A nanobody against an immunity protein 30 domain-containing protein from Bacillales

Starting design: EVQLVESGGGVVQPGGSLRLSCVASRIISSGKAMAWYRQTPGNQRDWLATIILFDRTLYADSVKGRFTVSRDNAKNTVYLQMNSLRPEDTALYYCRDYPHDYWGQGTLVTVSS

Target, possibly a single domain of the protein: MITKLESLITSLKFNEAKALVDRLSINEFEQCILELCFKSESILFYSFIFDMIKEKESALLHYIASIVLSQPLCHIEGAYQAAFFHAKRAVELEDDDVELKEYLLFFNDIPDKLLNDQESKILAEKVIKIKPESQVANKFI

Predicted complex (target, then binder):
């Protein structure tokens, strides 16, 4: 499964790759695509994720895109800024998802502090109201 | 600046187990991805396993079912439990902190009879 998906994406057969992905559960897809991205560190897998976003935008796809840009692809100029864009968009699409907000707080911990200390405290307070035990958010209060 | 120190490498027989540790010099937030890689002479570093937010784990096919990554945030430590070791697992093992792209110096694992 994962080897075939990798081959289709690296051969630019994105429609065939999407057909294969459509057979996966949401959890299987997230697991599979993240493993491919960490294995390959190739911008091509981000292009595939973005092509999926164009077809049907979702908070999950933006979250995956953000992780891929901020972690396995973090060396690419502009990757943190692009990852931050996707992370914010994920929160906009699923405003009630506390875990996406916890993820967004990560952007205070990168060198450029794309989420500044004041913004982080405000966001952390929102998280704490819903999830008082959040280890991520409690670091800002 | 984060410094990463791997330990737990050594010599083990095929079928054996080892547990590697990676200790960070600063607090590692649960939101950061930490990964394990290995390298054999003359080859590029191979990704093995990553632990990300909410302790979700990701594995390369070559180690899936045999290796387990975990972490203890209280100790700033990431672990790699390696079971059913094979001679081809012989390598220098590295941990990596993705957000800042920091690497440890590595710990040697040798699997031989």
């Amino acid at each position: 499964m994962i080897t075939k998906l990798e081959s289709l994406i690296t051969s630019l057969k994105f429609n065939e790759a999407k057909a294969l992905v459509d057979r996966l559960s949401i959890n299987e897809f997230e697991q599979c695509i993240l493993e491919l991205c960490f294995k390959s560190e190739s911008i091509l897998f981000y292009s595939f994720i973005f092509d999926m976003i164009k077809e049907k935008e979702s908070a999950l796809l933006h979250y995956i895109a953000s992780i891929v840009l901020s972690q396995p692809l973090c060396h690419i100029e502009g990757a943190y800024q692009a990852a931050f864009f996707h992370a914010k968009r994920a929160v906009e699409l699923e405003d009630d998802d506390v875990e996406l907000k916890e993820y967004l707080l990560f952007f205070n911990d990168i060198p450029d502090k794309l989420l500044n200390d004041q913004e982080s405290k405000i966001l952390a307070e929102k998280v704490i109201k819903i999830k008082p035990e959040s280890q991520v958010a409690n670091k800002f209060i | 600046e984060v410094q990463l120190v791997e330990s737990g490498g050594g010599v083990v027989q095929p079928g054996g187990s080892l547990r590697l540790s990676c200790v960070a010099s600063r607090i590692i937030s649960s939101g950061k991805a930490m990964a394990w890689y290995r390298q054999t002479p003359g080859n590029q570093r191979d990704w093995l396993a990553t632990i990300i937010l909410f302790d979700r784990t990701l594995y390369a096919d070559s180690v899936k079912g045999r290796f387990t990554v975990s972490r203890d945030n209280a100790k700033n430590t990431v672990y790699l439990q390696m079971n059913s070791l094979r001679p081809e697992d012989t390598a220098l093992y590295y941990c990596r902190d993705y957000p800042h792209d920091y690497w440890g110096q590595g710990t040697l694992v040798t699997v031989s009879s």

The nanobody sits against a largely helical surface, with binder Ala33, Trp47, Thr50, Ile52, Leu58 and Tyr98 gathered around the target's Phe38. Binder Arg56, Lys64 and Arg96 form salt bridges with target Glu30, Glu35 and Glu41, respectively. Numbering runs sequentially along each chain, without an antibody scheme.

All structures and binding changes here are computed, not measured. Each mutant is built on and compared with the reference, the best design so far. Edits are always in the binder.

1. With Ile52 to Pro and Phe54 to Tyr, the binder is predicted to grip the target far worse. In CDR2, proline loses isoleucine's contact with target Phe38, while the new tyrosine lies against target Tyr63 instead of Glu99 and Glu102. Proline restricts the backbone and may distort the loop.

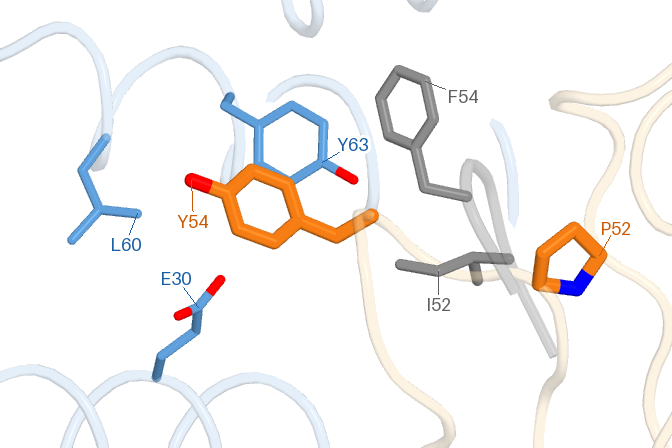
Ile52 to Pro and Phe54 to Tyr near target Glu30, Leu60 and Tyr63, with old side chains gray, new ones orange and target residues blue. Each close-up shows one of several predicted models, with close polar atoms joined by dashes; a bond that most other predictions lack is treated as absent in the text.

2. Given Leu53 to Trp and Pro99 to Ile, affinity will probably stay put. The larger CDR2 side chain keeps target Tyr103 and also reaches Ile67 and Phe106. In CDR3, isoleucine meets target Pro111, giving up proline's contact with Phe106 and backbone hydrogen bond to Tyr80. Gains and losses may cancel.

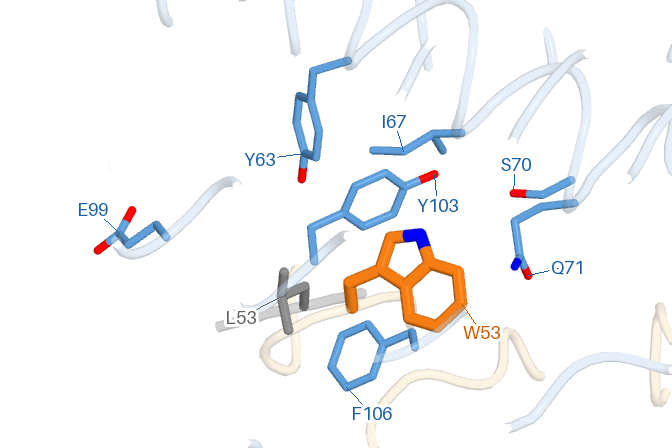
Leu53 to Trp among target Ile67, Tyr103 and Phe106.

3. Once Arg96 to Asn and Tyr98 to Gln are introduced, the modelled interaction weakens. Short, neutral asparagine loses the salt bridge to target Glu41. Glutamine only grazes the target, where tyrosine lay against its Phe38, Gln71 and Pro72. The binder shifts, and either CDR3 loss could be responsible.

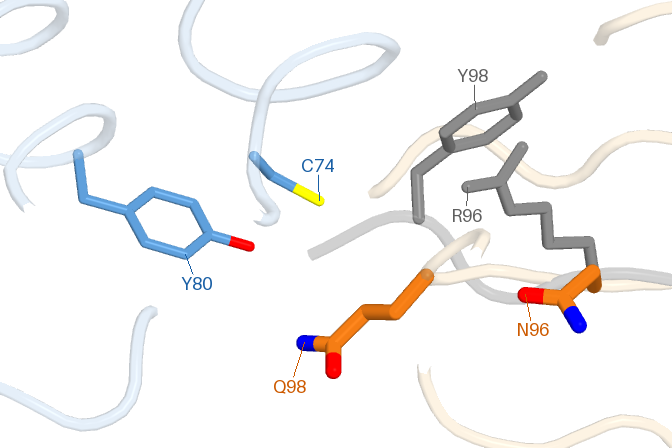
Arg96 to Asn and Tyr98 to Gln near target Cys74 and Tyr80.

4. With Leu58 to Phe and Tyr98 to Phe, the predicted grip improves. Phe58 keeps target Leu34, Glu35 and Phe38 and adds Gln31. Binder Phe98 stays on target Phe38 and Pro72 and trades Gln71 for Glu41, suggesting that the ring fits without a hydroxyl. Both edits pass into the new reference.

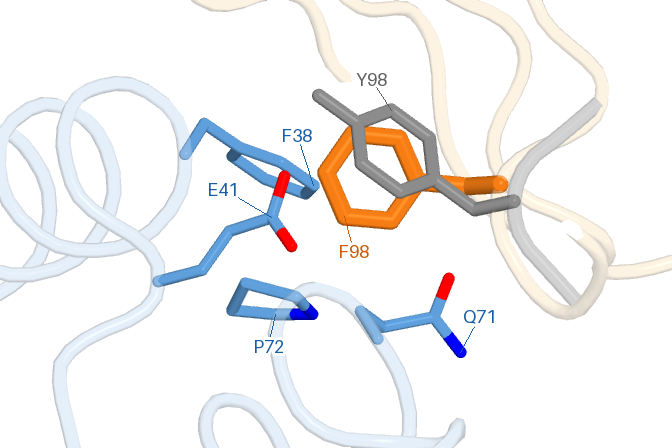
Tyr98 to Phe beside target Phe38, Glu41, Gln71 and Pro72.

5. In the event of Arg56 to Ala and Phe58 to His, expected affinity falls sharply. No reliable binding arrangement emerges, so the new contacts are unknown. Alanine cannot reproduce arginine's salt bridge to target Glu30 or hydrogen bond to Tyr63, and polar histidine may suit the target's Leu34 and Phe38 poorly.

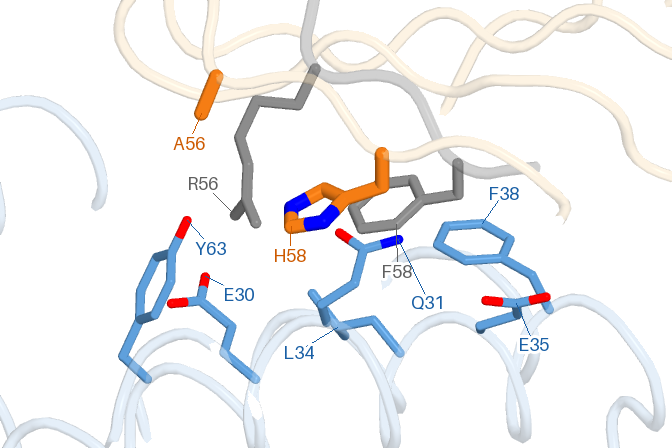
Arg56 to Ala and Phe58 to His near target Glu30, Leu34, Phe38 and Tyr63.

6. Once Leu53 to Asp and Phe58 to Met are introduced, the computed interaction weakens greatly. Methionine retains target Leu34, Glu35 and Phe38, but aspartate abandons the target's Gln71, Tyr103 and Phe106. A charge is plausibly unwelcome beside these aromatic rings, although the edits are not tested separately.

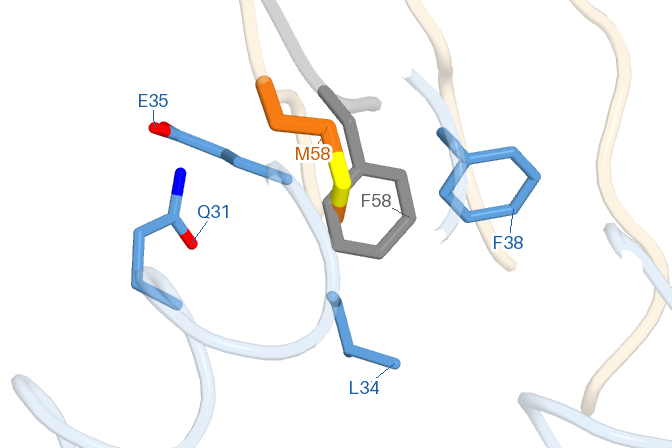
Phe58 to Met against target Gln31, Leu34, Glu35 and Phe38.

7. With Phe58 to Leu and Phe98 to Lys, the binder is predicted to hold less well. Leucine gives up target Gln31. Lysine stays on target Phe38 and Pro72, adding a salt bridge to Glu41 and a hydrogen bond to the Pro72 backbone. These bonds may not repay the loss of a flat ring and the cost of taking a charge out of water.

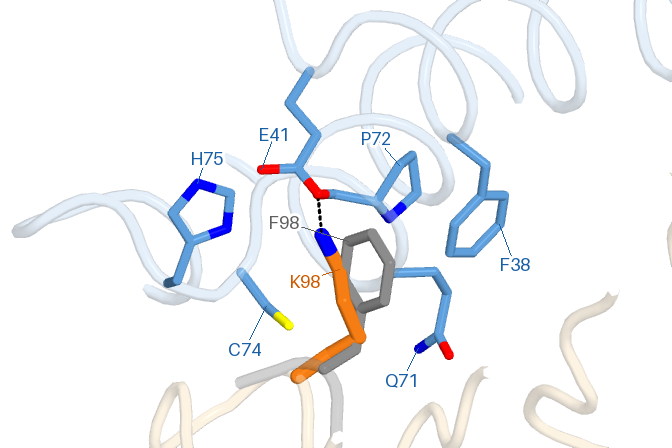
Phe98 to Lys beside target Phe38, Glu41 and Pro72.

8. Given Arg96 to His and Phe98 to Arg, affinity will probably drop steeply. Histidine loses the salt bridge to target Glu41. The new arginine takes over that partner, keeps phenylalanine's contacts and bonds to the target's Pro72 backbone. The contacts alone do not explain so large a decline.

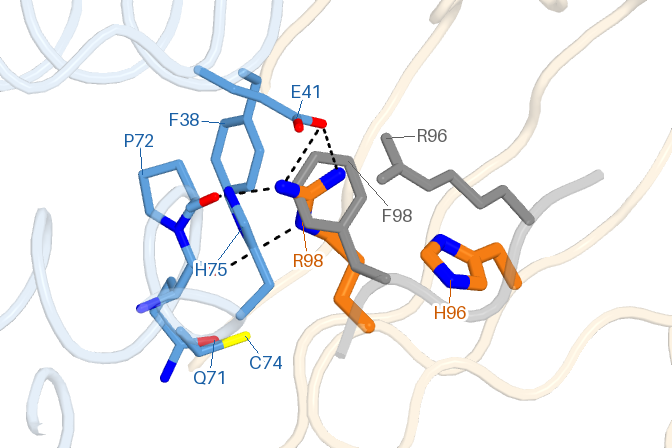
Arg96 to His and Phe98 to Arg around target Phe38, Glu41 and Pro72.

9. Once Phe58 to Gln and Arg96 to Tyr are introduced, the modelled interaction is much weaker. The binder's placement is too uncertain to read contacts from. The edits remove both a hydrophobic partner for target Leu34 and Phe38 and a positive partner for target Glu41, and either may matter.

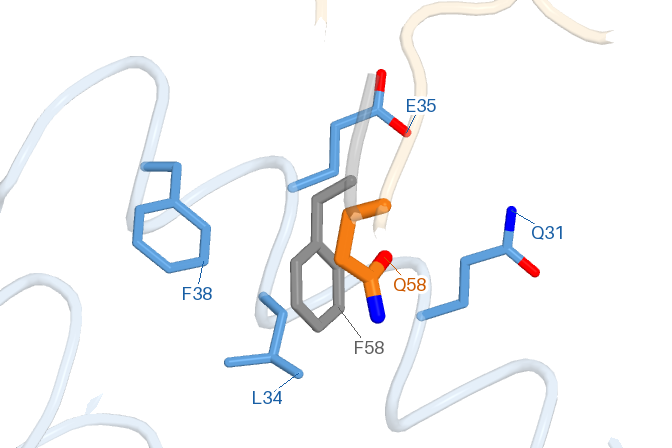
Phe58 to Gln near target Gln31, Leu34, Glu35 and Phe38.

10. With Ile52 to Gly and Phe54 to Arg, the predicted grip worsens. Glycine has no side chain to meet target Phe38 and Gln71. Arginine exchanges phenylalanine's contact with target Tyr103 for a salt bridge to Glu99, which apparently does not make up for the lost packing.

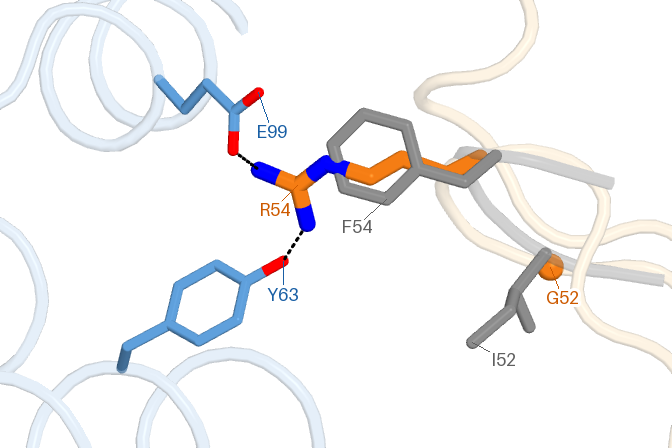
Ile52 to Gly and Phe54 to Arg near target Tyr63 and Glu99.

11. In the event of Ser30 to Arg and Phe58 to Leu, affinity is expected to stay about level. In CDR1, arginine forms a salt bridge with target Asp109, which serine only brushed, but nearby target Lys139 may repel it. Leucine keeps target Leu34, Glu35 and Phe38, losing only Gln31.

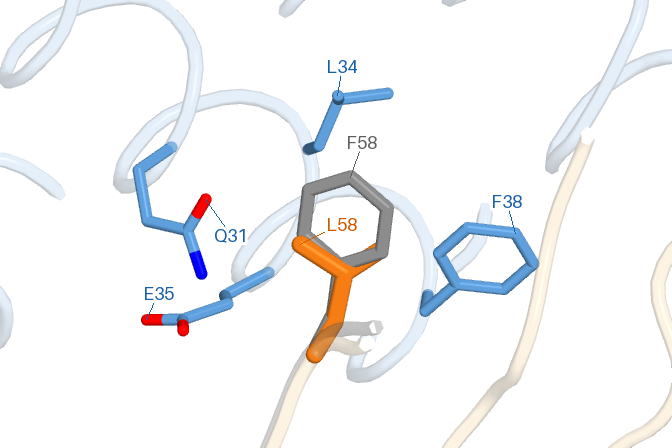
Phe58 to Leu against target Gln31, Leu34, Glu35 and Phe38.

12. Once Lys32 to Tyr and Phe58 to Leu are introduced, the computed interaction strengthens. Lysine hardly met target Gln71, whereas tyrosine hydrogen-bonds to the backbone of target Asp109. Binder Phe98 gains target Cys74 and a backbone hydrogen bond to His75. Leucine makes the same contacts as in mutant 11, so the tyrosine is the likelier source of the gain. This mutant becomes the reference, with Tyr32, Leu58 and Phe98.

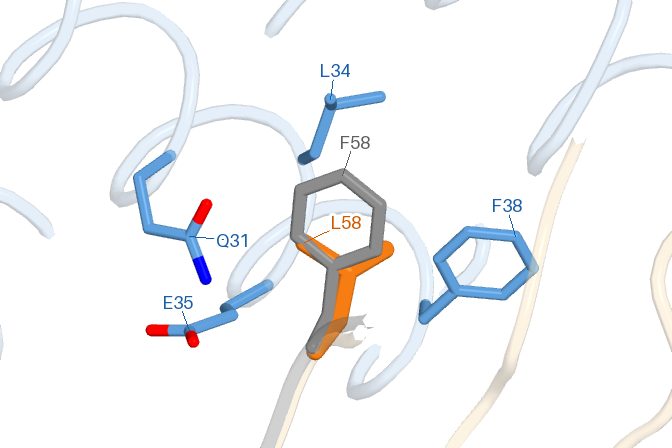
Phe58 to Leu beside target Gln31, Leu34, Glu35 and Phe38.

13. With Arg56 to Leu and Arg96 to Tyr, the binder is predicted to grip more loosely. The salt bridges to target Glu30 and Glu41 both disappear. Leucine merely skims the surface and tyrosine rests on target His75, neither offering a charge to match the glutamates.

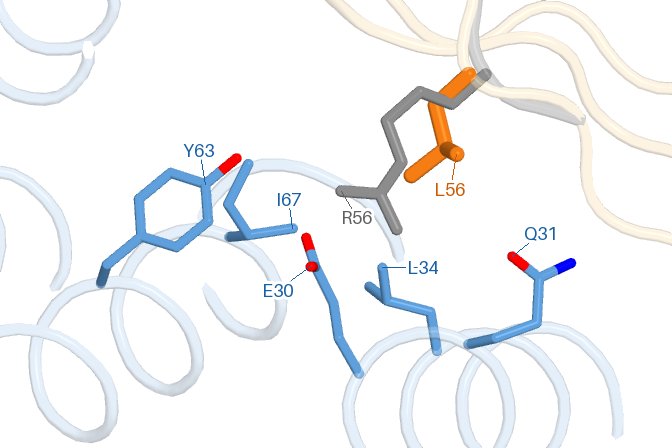
Arg56 to Leu near target Glu30, Gln31 and Leu34.

14. Given Phe98 to Leu and Pro99 to Gly, affinity will probably decrease. Leucine keeps only target Phe38, losing Glu41, Pro72, Cys74 and His75. Glycine scarcely reaches target Cys74, and both positions lose their backbone hydrogen bonds to His75. A smaller side chain and a more flexible CDR3 may each contribute.

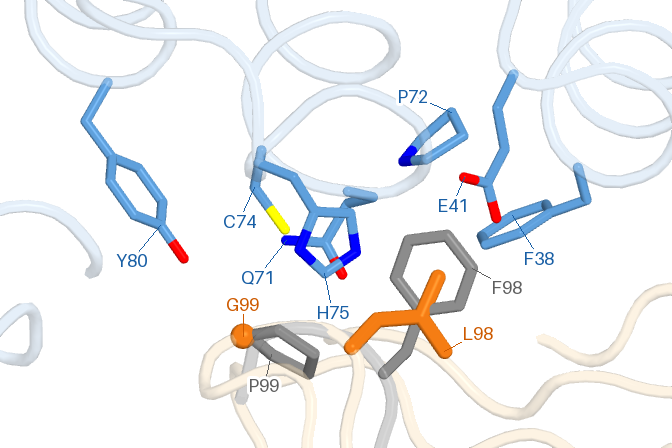
Phe98 to Leu and Pro99 to Gly near target Phe38, Cys74, His75 and Tyr80.

15. Once Tyr32 to Leu and Phe98 to Lys are introduced, the modelled interaction weakens markedly. Leucine has no hydroxyl and loses the bond to the target's Asp109 backbone. Lysine again pairs with target Glu41 but lets go of Cys74 and His75, which suggests that this charge pair is a poor exchange for the ring.

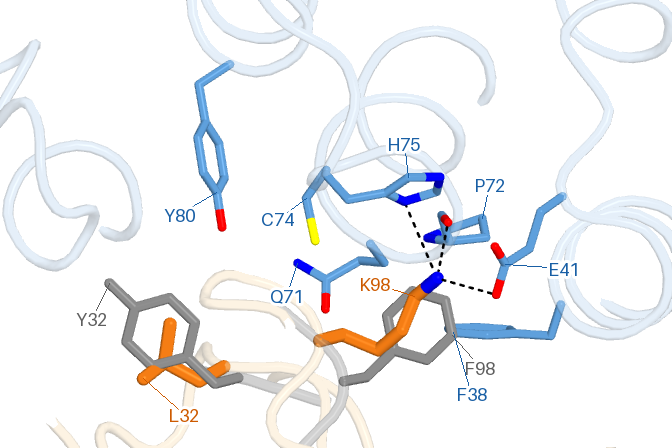
Tyr32 to Leu and Phe98 to Lys near target Phe38, Glu41, His75 and Tyr80.

The best design overall is mutant 12: EVQLVESGGGVVQPGGSLRLSCVASRIISSGYAMAWYRQTPGNQRDWLATIILFDRTLYADSVKGRFTVSRDNAKNTVYLQMNSLRPEDTALYYCRDFPHDYWGQGTLVTVSS

It differs from the start only by Lys32 to Tyr and Tyr98 to Phe. Its predicted binding is far better, and its interface is modelled with confidence.

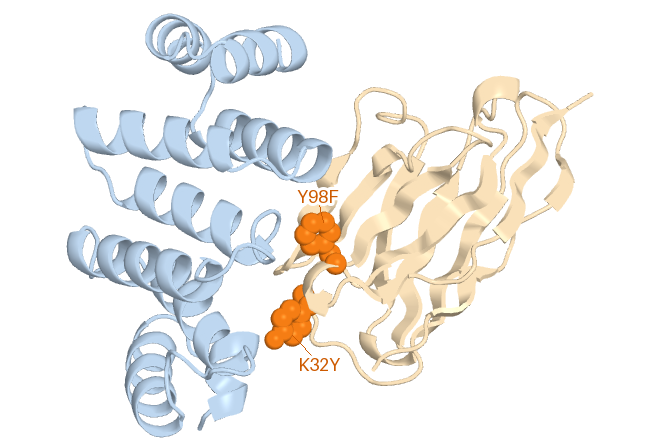
The final complex, target pale blue and binder pale orange, with the changed side chains, Tyr32 and Phe98, as orange spheres.

Because every mutant pairs its edits, the preferences at single positions are inferences. The predictions favor hydrophobic cover for the target's Phe38 and its neighbors: Ile at binder position 52, Leu or Phe at 58, and Phe at 98, which also reaches target Pro72, Cys74 and His75. Binder positions 53 and 54 appear to want large nonpolar side chains near target Tyr103. Around this core, the predictions favor binder Arg56 and Arg96 opposite target Glu30 and Glu41, and binder Tyr32 bonded to the target's Asp109 backbone. They weigh against removing either arginine, placing Pro or Gly at 52, putting polar side chains at 53 or 58, and replacing the ring at 98, even with a residue that gains a salt bridge.